# A nanobody against the CopY repressor

The target is the transcriptional repressor CopY from Planctomycetia, possibly one domain of it: MPPNSQQLSDAESDVLKTLWRLGPSTARQINEDLQQQGQTWAHTTVLTLLQRLEAKQCVHIDKSSFAHIFRPAVTRDKLLRGRVTDLIENFCDGAASPMLQALVKGHRFSDDEIAQFRDLLDKLEQRGKRTQD

The starting binder is a 119-residue nanobody: QVQLVESGGGLVQAGGSLRLSCAASGSISSLSLFGWYRQAPGKQRELVATISLRDITEYADSVKGRFTISRDNAKNTVYLQMNSLKPEDTAVYYCRHSVYSGYDLHDYWGQGTQVTVSS

Here is the predicted structure of the unmutated complex.
């Protein structure tokens, strides 16, 4: 049974987060940062994870230089939106409301987060009120 | 906006040394990748050296042992010390910095500084 190739393992997520922090980097530079954060992976393991991320279109590899330069191919926002869309399609029959209800019921929000959420809802309501006038 | 200014280029005899500087200014919140590139006449721009935020360096084989990249975070400046220069090192040298602004990655390039090594 093939796995869902669009899901990231915990290890793949850790590598991608490192790239979001570092920007374009060699594999050695990536592994050094992972080691500073407590990972003890071999260099070849990091290379394997980067190749898997490239296959999942989360990483680009610039092979034109003396060392391959890895960079993120997806932003945090785009990844999150894709994962949310997948959840909506797979478990909510394309409706956003069950997912939003689960989020609201399952998490505690700070006052700042609630304010940000209200602002997003206000902006969404303004777009919905936009007529062809 | 971030601006990068290279300096330290010039004409030097083979076997001599130069130190290039790349100073970053402007709205700098975080600098990610620092690198030096060069472009000789009629050739493609090539990476010469990089340095990460953790000071991990990488060098092209053609410059290993002769060039040293370093940085001074207090001055937002990256240096390239070039020793034992050869005529083959003649090129325009460019610095590159990658910087996040929010979630967007931005690449900045300097205007370049000419290095000419006479035989």
């Amino acid at each position: 049974m093939p796995p869902n190739s669009q899901q990231l393992s915990d290890a793949e997520s850790d590598v991608l987060k490192t790239l979001w922090r570092l920007g374009p980097s060699t594999a050695r530079q990536i592994n050094e940062d992972l080691q500073q954060q407590g990972q003890t992976w071999a260099h070849t393991t990091v290379l394997t994870l980067l190749q898997r991320l490239e296959a999942k279109q989360c990483v680009h590899i610039d092979k034109s230089s003396f060392a391959h330069i890895f960079r993120p191919a997806v932003t945090r926002d785009k990844l999150l939106r894709g994962r949310v869309t997948d959840l909506i399609e797979n478990f909510c029959d394309g409706a956003a409301s069950p997912m939003l209800q689960a989020l609201v019921k399952g998490h505690r929000f700070s006052d700042d987060e609630i304010a940000q959420f209200r602002d997003l809802l206000d902006k969404l309501e303004q777009r919905g009120k936009r007529t062809q006038d | 906006q971030v601006q990068l200014v290279e300096s330290g280029g010039g004409l030097v005899q083979a076997g001599g040394s130069l130190r290039l500087s790349c100073a970053a200014s402007g709205s700098i919140s975080s600098l990610s990748l620092f690198g030096w590139y060069r472009q000789a006449p009629g050739k493609q721009r090539e990476l010469v050296a990089t340095i990460s935020l953790r000071d991990i360096t990488e060098y092209a084989d053609s410059v290993k042992g002769r060039f040293t990249i370093s940085r001074d975070n207090a001055k937002n400046t990256v240096y390239l010390q070039m020793n034992s220069l050869k005529p083959e090192d003649t090129a325009v040298y460019y610095c590159r910095h990658s910087v996040y602004s929010g979630y967007d990655l931005h690449d900045y390039w300097g205007q370049g500084t000419q290095v000419t090594v006479s035989s």

The site spans two helices, neighbouring strands and their connecting loops. The binder's CDR2 lies against target Arg28, Gln29 and Glu32, CDR1 and CDR3 meet target Pro24, and the framework covers target Phe66. Numbering runs sequentially along each chain, not by an antibody scheme.

The structures are models, and every effect on binding comes from a computed interface score rather than an experiment. Each candidate is made from, and compared with, the best design so far, called the template. Substitutions are always in the binder.

## The edges of the interface

The first candidate has valine in place of Leu33, aspartate in place of Phe34 and asparagine in place of Arg54. Leu33 rests on target Pro24, Phe34 has no steady partner, and Arg54 forms a salt bridge with target Asp33 while lying near the like-charged target Arg21. Computed binding is essentially unchanged, so the template stays. Val33 meets target Leu22, with a hydrogen bond between backbones, and Asn54 touches target Gln36. Losing the salt bridge may be offset by losing the repulsion.

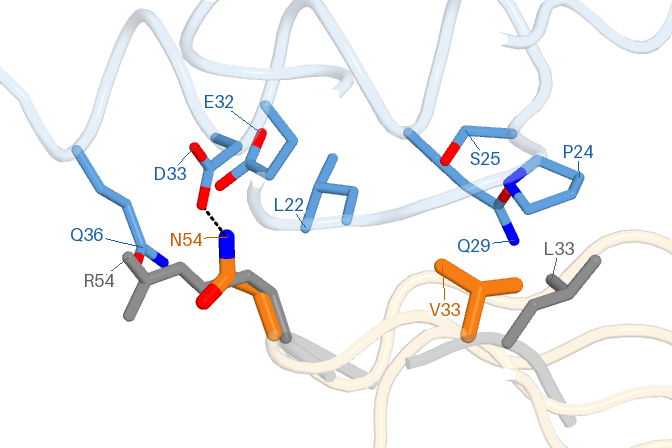
Valine in place of Leu33 and asparagine in place of Arg54 near target Leu22, Pro24 and Asp33, with old side chains gray, new ones orange and target residues blue. Dashes in these pictures mark polar contacts in a single prediction; the text follows the consensus of the predictions, so the two can differ.

Next come leucine in place of Ser98, which touches target Pro24, and aspartate in place of Tyr103, which leans on target Arg76. The modelled interface deteriorates. No reliable pose emerges, so the cause is unclear, though leucine may be too bulky for the serine's space.

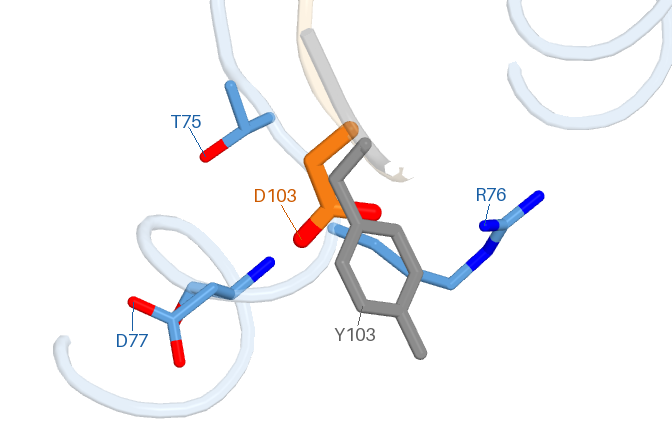
Aspartate in place of Tyr103, overlaid on the template's pose near target Thr75, Arg76 and Asp77.

Aspartate in place of Tyr103 returns, with serine in place of Leu53 and alanine in place of Leu105. Leu53 only grazes target Arg21 and Leu22, while Leu105 covers target Gly23 and Pro24. Computed binding goes up, and this becomes the template. Ser53 hydrogen-bonds to the backbone of target Leu22, Asp103 pairs with target Lys78, and Ala105 meets target Arg71. Binder Arg96 also gains a salt bridge to target Asp62. Better charge pairing is a plausible reason, and Asp103 alone seems unlikely to explain the previous result.

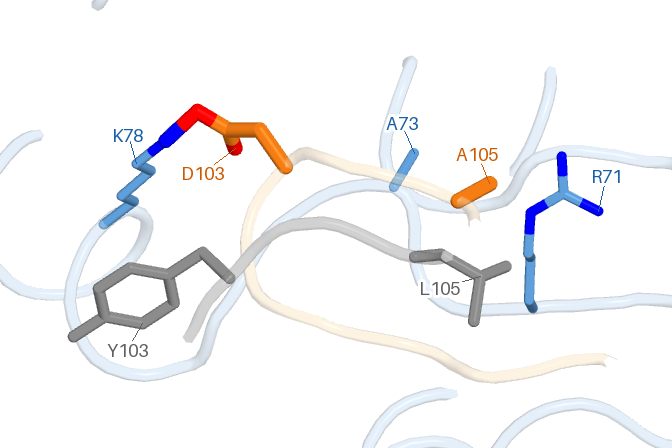
Alanine in place of Leu105 and aspartate in place of Tyr103 near target Arg71 and Lys78, with the old binder overlaid on the new pose.

## CDR2 beside target Gln29

This candidate carries lysine in place of Ser52, which sits against target Gln29, and tyrosine in place of Arg54, which now touches target Leu22 as well as Asp33. It is expected to be a much weaker binder. The model cannot place it with confidence; two bulky newcomers may crowd the loop.

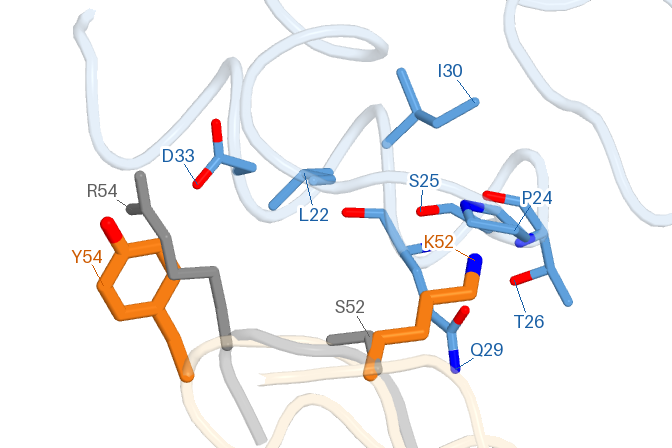
Lysine in place of Ser52 and tyrosine in place of Arg54, overlaid on the template's pose near target Leu22, Gln29 and Asp33.

Glutamine in place of Ser52 is paired with asparagine in place of Ser53, altering the residues that meet target Gln29 and the target Leu22 backbone. The result is inferior by the score. Both contacts survive, and Asn53 adds packing against target Leu22, so the contacts do not explain the loss.

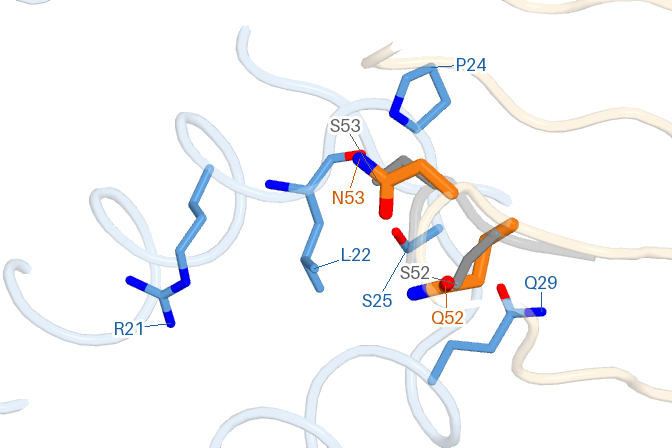
Glutamine in place of Ser52 and asparagine in place of Ser53 beside target Leu22 and Gln29.

Another candidate combines phenylalanine in place of Leu31, asparagine in place of Ser52 and valine in place of Arg96. Leu31 skims the target from Trp20 to Pro24, Ser52 meets target Gln29, and Arg96 pairs with target Asp62. Computed binding drops sharply, with no dependable pose. Valine cannot make the salt bridge, and position 52 has again grown; either could matter.

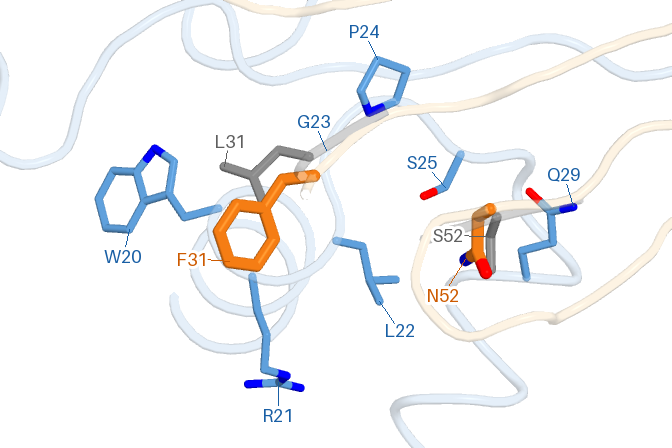
Phenylalanine in place of Leu31 and asparagine in place of Ser52, overlaid on the template's pose near target Leu22, Pro24 and Gln29.

## CDR3 at target Pro24, and the flanks of CDR2

In CDR3, phenylalanine goes in place of Tyr100, which lies on target Pro24 and Pro72, and tyrosine in place of Ala105, which touches target Arg71. The score hardly moves, and the template is retained. Phe100 additionally reaches target Thr75, and Tyr105 reaches target Pro24. The hydroxyl of Tyr100 appears dispensable, and added contact need not bring a gain.

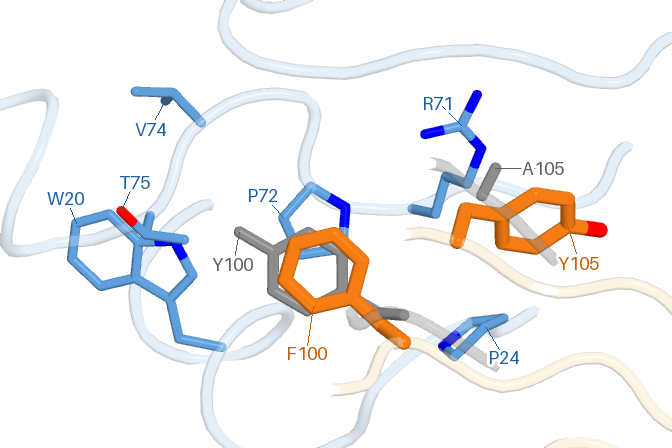
Phenylalanine in place of Tyr100 and tyrosine in place of Ala105 among target Pro24, Arg71, Pro72 and Thr75.

Valine in place of Tyr100, on those same target prolines, comes with proline in place of Thr50, which hydrogen-bonds to target Gln29. The modelled interface improves, and both are carried forward. Val100 keeps the prolines and adds target Arg71, while Pro50 makes only glancing contacts. Binder Leu31 settles on target Leu22, and binder Asp107 is no longer close to the like-charged target Asp62. A compact valine may let CDR3 seat better, though the proline could share the credit.

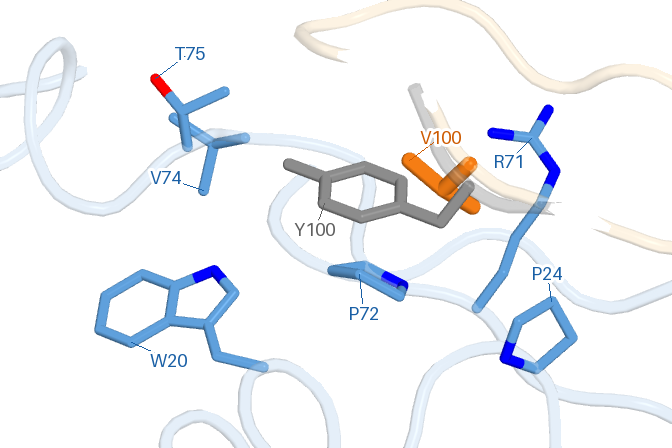
Valine in place of Tyr100 among target Pro24, Arg71 and Pro72.

The next candidate has tryptophan in place of both Ile56 and Val99. Ile56 lies against target Gln29 and Glu32, with a backbone hydrogen bond to the former; Val99 just brushes target Pro24. By the score it is far inferior. No convincing pose is found, perhaps because one or both large rings cannot be accommodated.

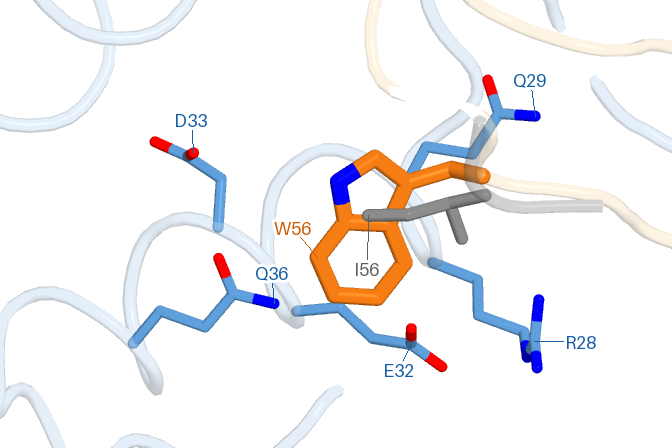
Tryptophan in place of Ile56, overlaid on the template's pose near target Arg28, Gln29 and Glu32.

## CDR1, CDR2 and the loop after target Leu22

Here we have serine in place of Leu31, tyrosine in place of Ser32 and glutamine in place of Ile56. Leu31 rests on target Leu22, Ser32 is peripheral, and Ile56 spans target Gln29 and Glu32. Computed binding goes down. Ser31 finds the backbone of target Arg21, but Gln56 loses target Glu32, and binder Ser52 and Ser53 lose their contacts. Replacing two hydrophobic side chains with polar ones may loosen the fit.

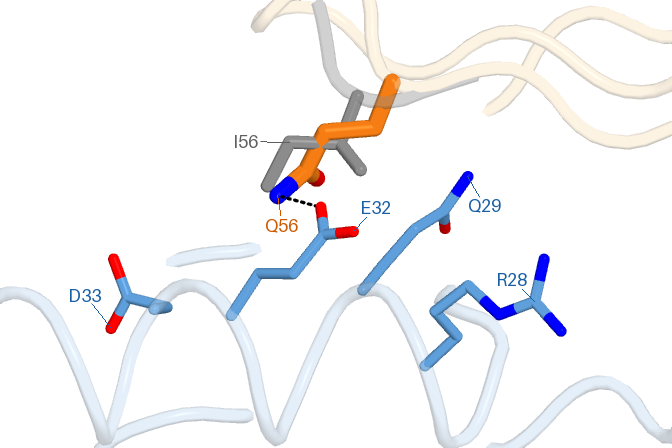
Glutamine in place of Ile56 beside target Arg28, Gln29 and Glu32.

Isoleucine in place of Leu31 accompanies asparagine in place of Ser53 and threonine in place of Ser98. The first two old residues meet target Leu22, the third target Pro24. A weaker binder is expected. Asn53 and Thr98 preserve those contacts, but Ile31 only skims the surface and binder Ser52 loses target Gln29. Asn53 now features in two setbacks, suggesting that serine fits better.

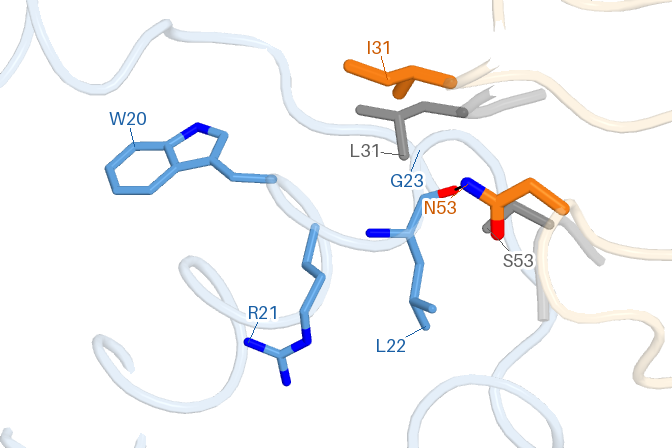
Isoleucine in place of Leu31 and asparagine in place of Ser53 near target Trp20, Arg21 and Leu22.

Valine in place of Ile51, which hardly contacts target Gln29, is tried with isoleucine in place of Val100, which meets target Pro24, Arg71 and Pro72. The modelled interface deteriorates badly. Ile100 loses target Pro72, but that seems too little to explain such a drop. Position 51 usually points into a nanobody's core, so support for CDR2 may also suffer.

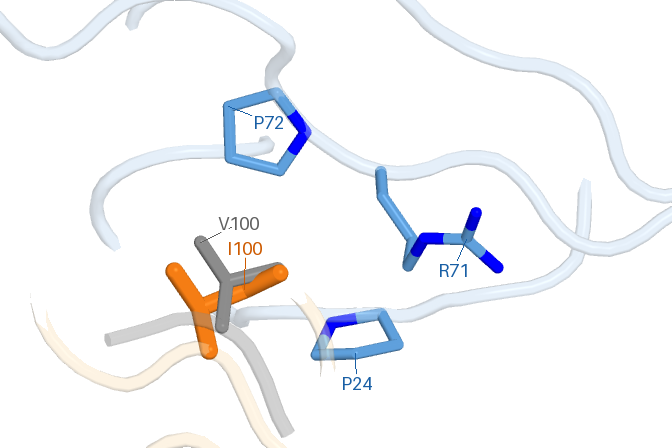
Isoleucine in place of Val100 among target Pro24, Arg71 and Pro72.

Then come threonine in place of Ser52, against target Gln29, and histidine in place of Arg54, the partner of target Asp33. Computed binding falls. Thr52 keeps its contact, and His54 lies on target Arg21 and Leu22 without the salt bridge. Binder Pro50 and Ile56 gain contacts while Leu31 leaves target Leu22, hinting at a shifted fit. Once more, a larger residue at 52 may be responsible.

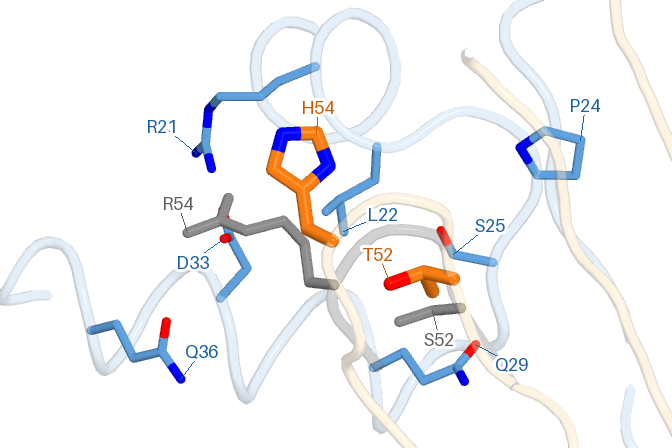
Threonine in place of Ser52 and histidine in place of Arg54 near target Arg21, Leu22, Gln29 and Asp33.

Aspartate in place of Ser53, which bonds to the target Leu22 backbone, is combined with histidine in place of Val100, from the patch around target Pro24. The candidate is far inferior by the score. Asp53 has no steady partner, and His100 moves to target Trp20 and Gly23. A carboxylate cannot donate a hydrogen bond as serine does, and both positions lose their former holds, which probably accounts for the drop.

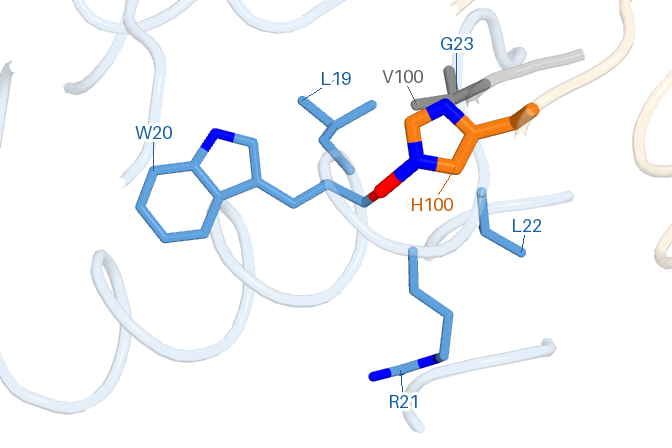
Histidine in place of Val100 near target Trp20 and Gly23, with the old binder overlaid on the new pose.

Threonine in place of Ser32 and phenylalanine in place of Tyr59 alter residues that only brush the target, the first at Leu22 and Pro24, the second at Phe66. This is expected to be a weaker binder. Thr32 has no lasting contact and Phe59 remains marginal, so the interface offers little explanation.

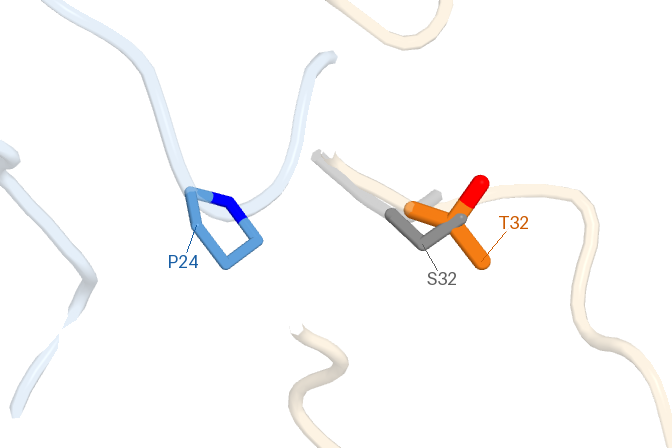
Threonine in place of Ser32 near target Pro24.

## Around target Arg28 and Arg71

Proline in place of Thr57, now barely in reach of target Gln29, comes with leucine in place of Ala105, which touches target Arg71. Computed binding rises, giving a new template. Pro57 accepts a backbone hydrogen bond from target Arg28. Leu105, the starting residue restored, stays on target Arg71, and binder Asp103 gains a backbone hydrogen bond to that arginine, though Ser98 leaves target Pro24. Proline may steady CDR2 while leucine covers the arginine's aliphatic stem.

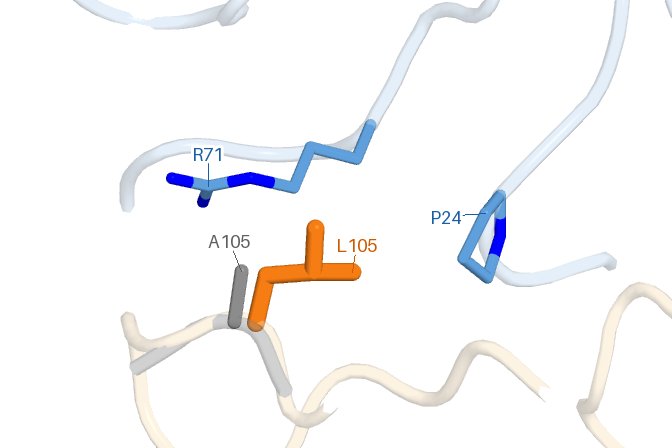
Leucine in place of Ala105 beside target Pro24 and Arg71.

Phenylalanine in place of Leu31 and asparagine in place of Arg54 change two residues that touch target Leu22; Arg54 is also near target Arg21 but no longer shows its salt bridge. The candidate is level by the score, and the template stands. Phe31 contacts the target only lightly, while Asn54 keeps target Leu22 and removes the like-charge pairing. Neither old side chain looks essential.

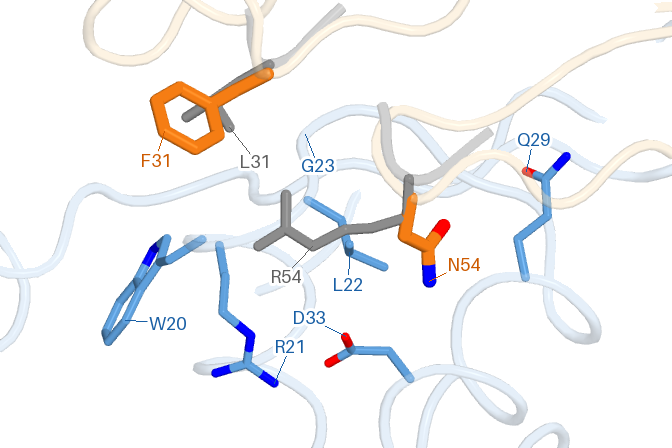
Phenylalanine in place of Leu31 and asparagine in place of Arg54 near target Arg21, Leu22 and Asp33.

Serine in place of Pro57 and phenylalanine in place of Leu105 change the partners of target Arg28 and Arg71, respectively. The modelled interface deteriorates. Phe105 still meets target Arg71, but the backbone hydrogen bonds from binder positions 57 and 103 both disappear. Since a ring at 105 was tolerated earlier, losing the proline may matter more, though neither substitution is isolated.

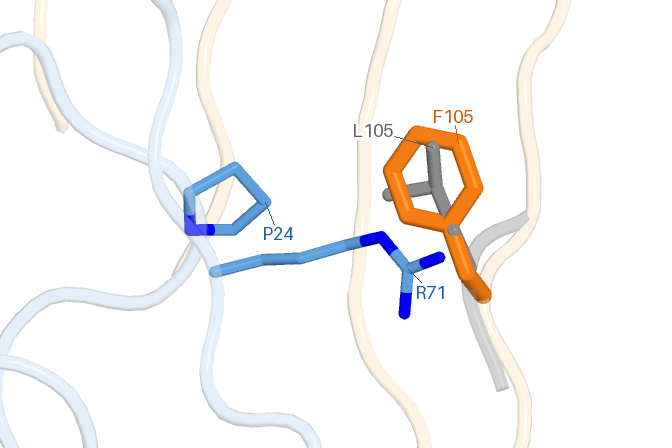
Phenylalanine in place of Leu105 beside target Pro24 and Arg71.

## The whole interface

The best design is the template with Pro57 and Leu105: QVQLVESGGGLVQAGGSLRLSCAASGSISSLSLFGWYRQAPGKQRELVAPISSRDIPEYADSVKGRFTISRDNAKNTVYLQMNSLKPEDTAVYYCRHSVVSGDDLHDYWGQGTQVTVSS

It differs from the start at Pro50, Ser53, Pro57, Val100 and Asp103. It is predicted to be a far stronger binder, with moderate confidence in the modelled interface.

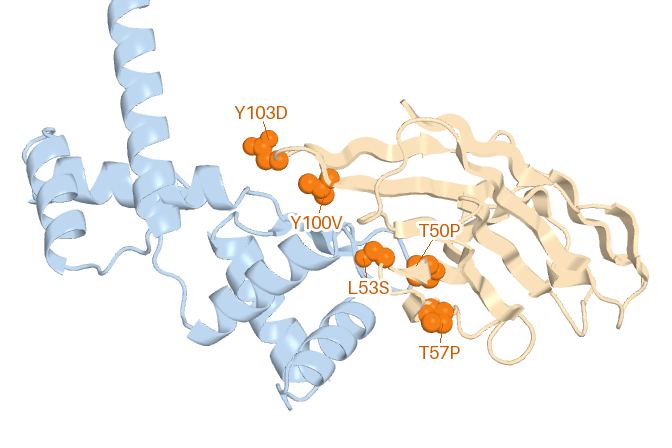
The final complex, with the target pale blue, the binder pale orange and side chains that differ from the start as orange spheres.

Substitutions always came in groups, so preferences at single positions are inferences. In CDR2, the predictions favor small serines at 52 and 53, facing target Gln29 and the Leu22 backbone, with Pro50 nearby. They favor hydrophobic Ile56 along target Gln29 and Glu32, and rigid Pro57 at target Arg28. Binder Glu58 hydrogen-bonds to target Thr26 and joins Leu47 and Ala60 around target Phe66, though none of these three was varied.

Elsewhere the predictions favor aliphatic side chains, Leu33, Val100 and Leu105, over the patch formed by target Pro24, Ile69 and Arg71. They also favor complementary charges, with binder Arg96 opposite target Asp62 and binder Asp103 opposite target Lys78. Asparagine at 54 appears tolerated. The changes to avoid, on this computed evidence, are larger residues at 52, asparagine or aspartate at 53, tryptophans at 56 and 99, and isoleucine or histidine in place of Val100.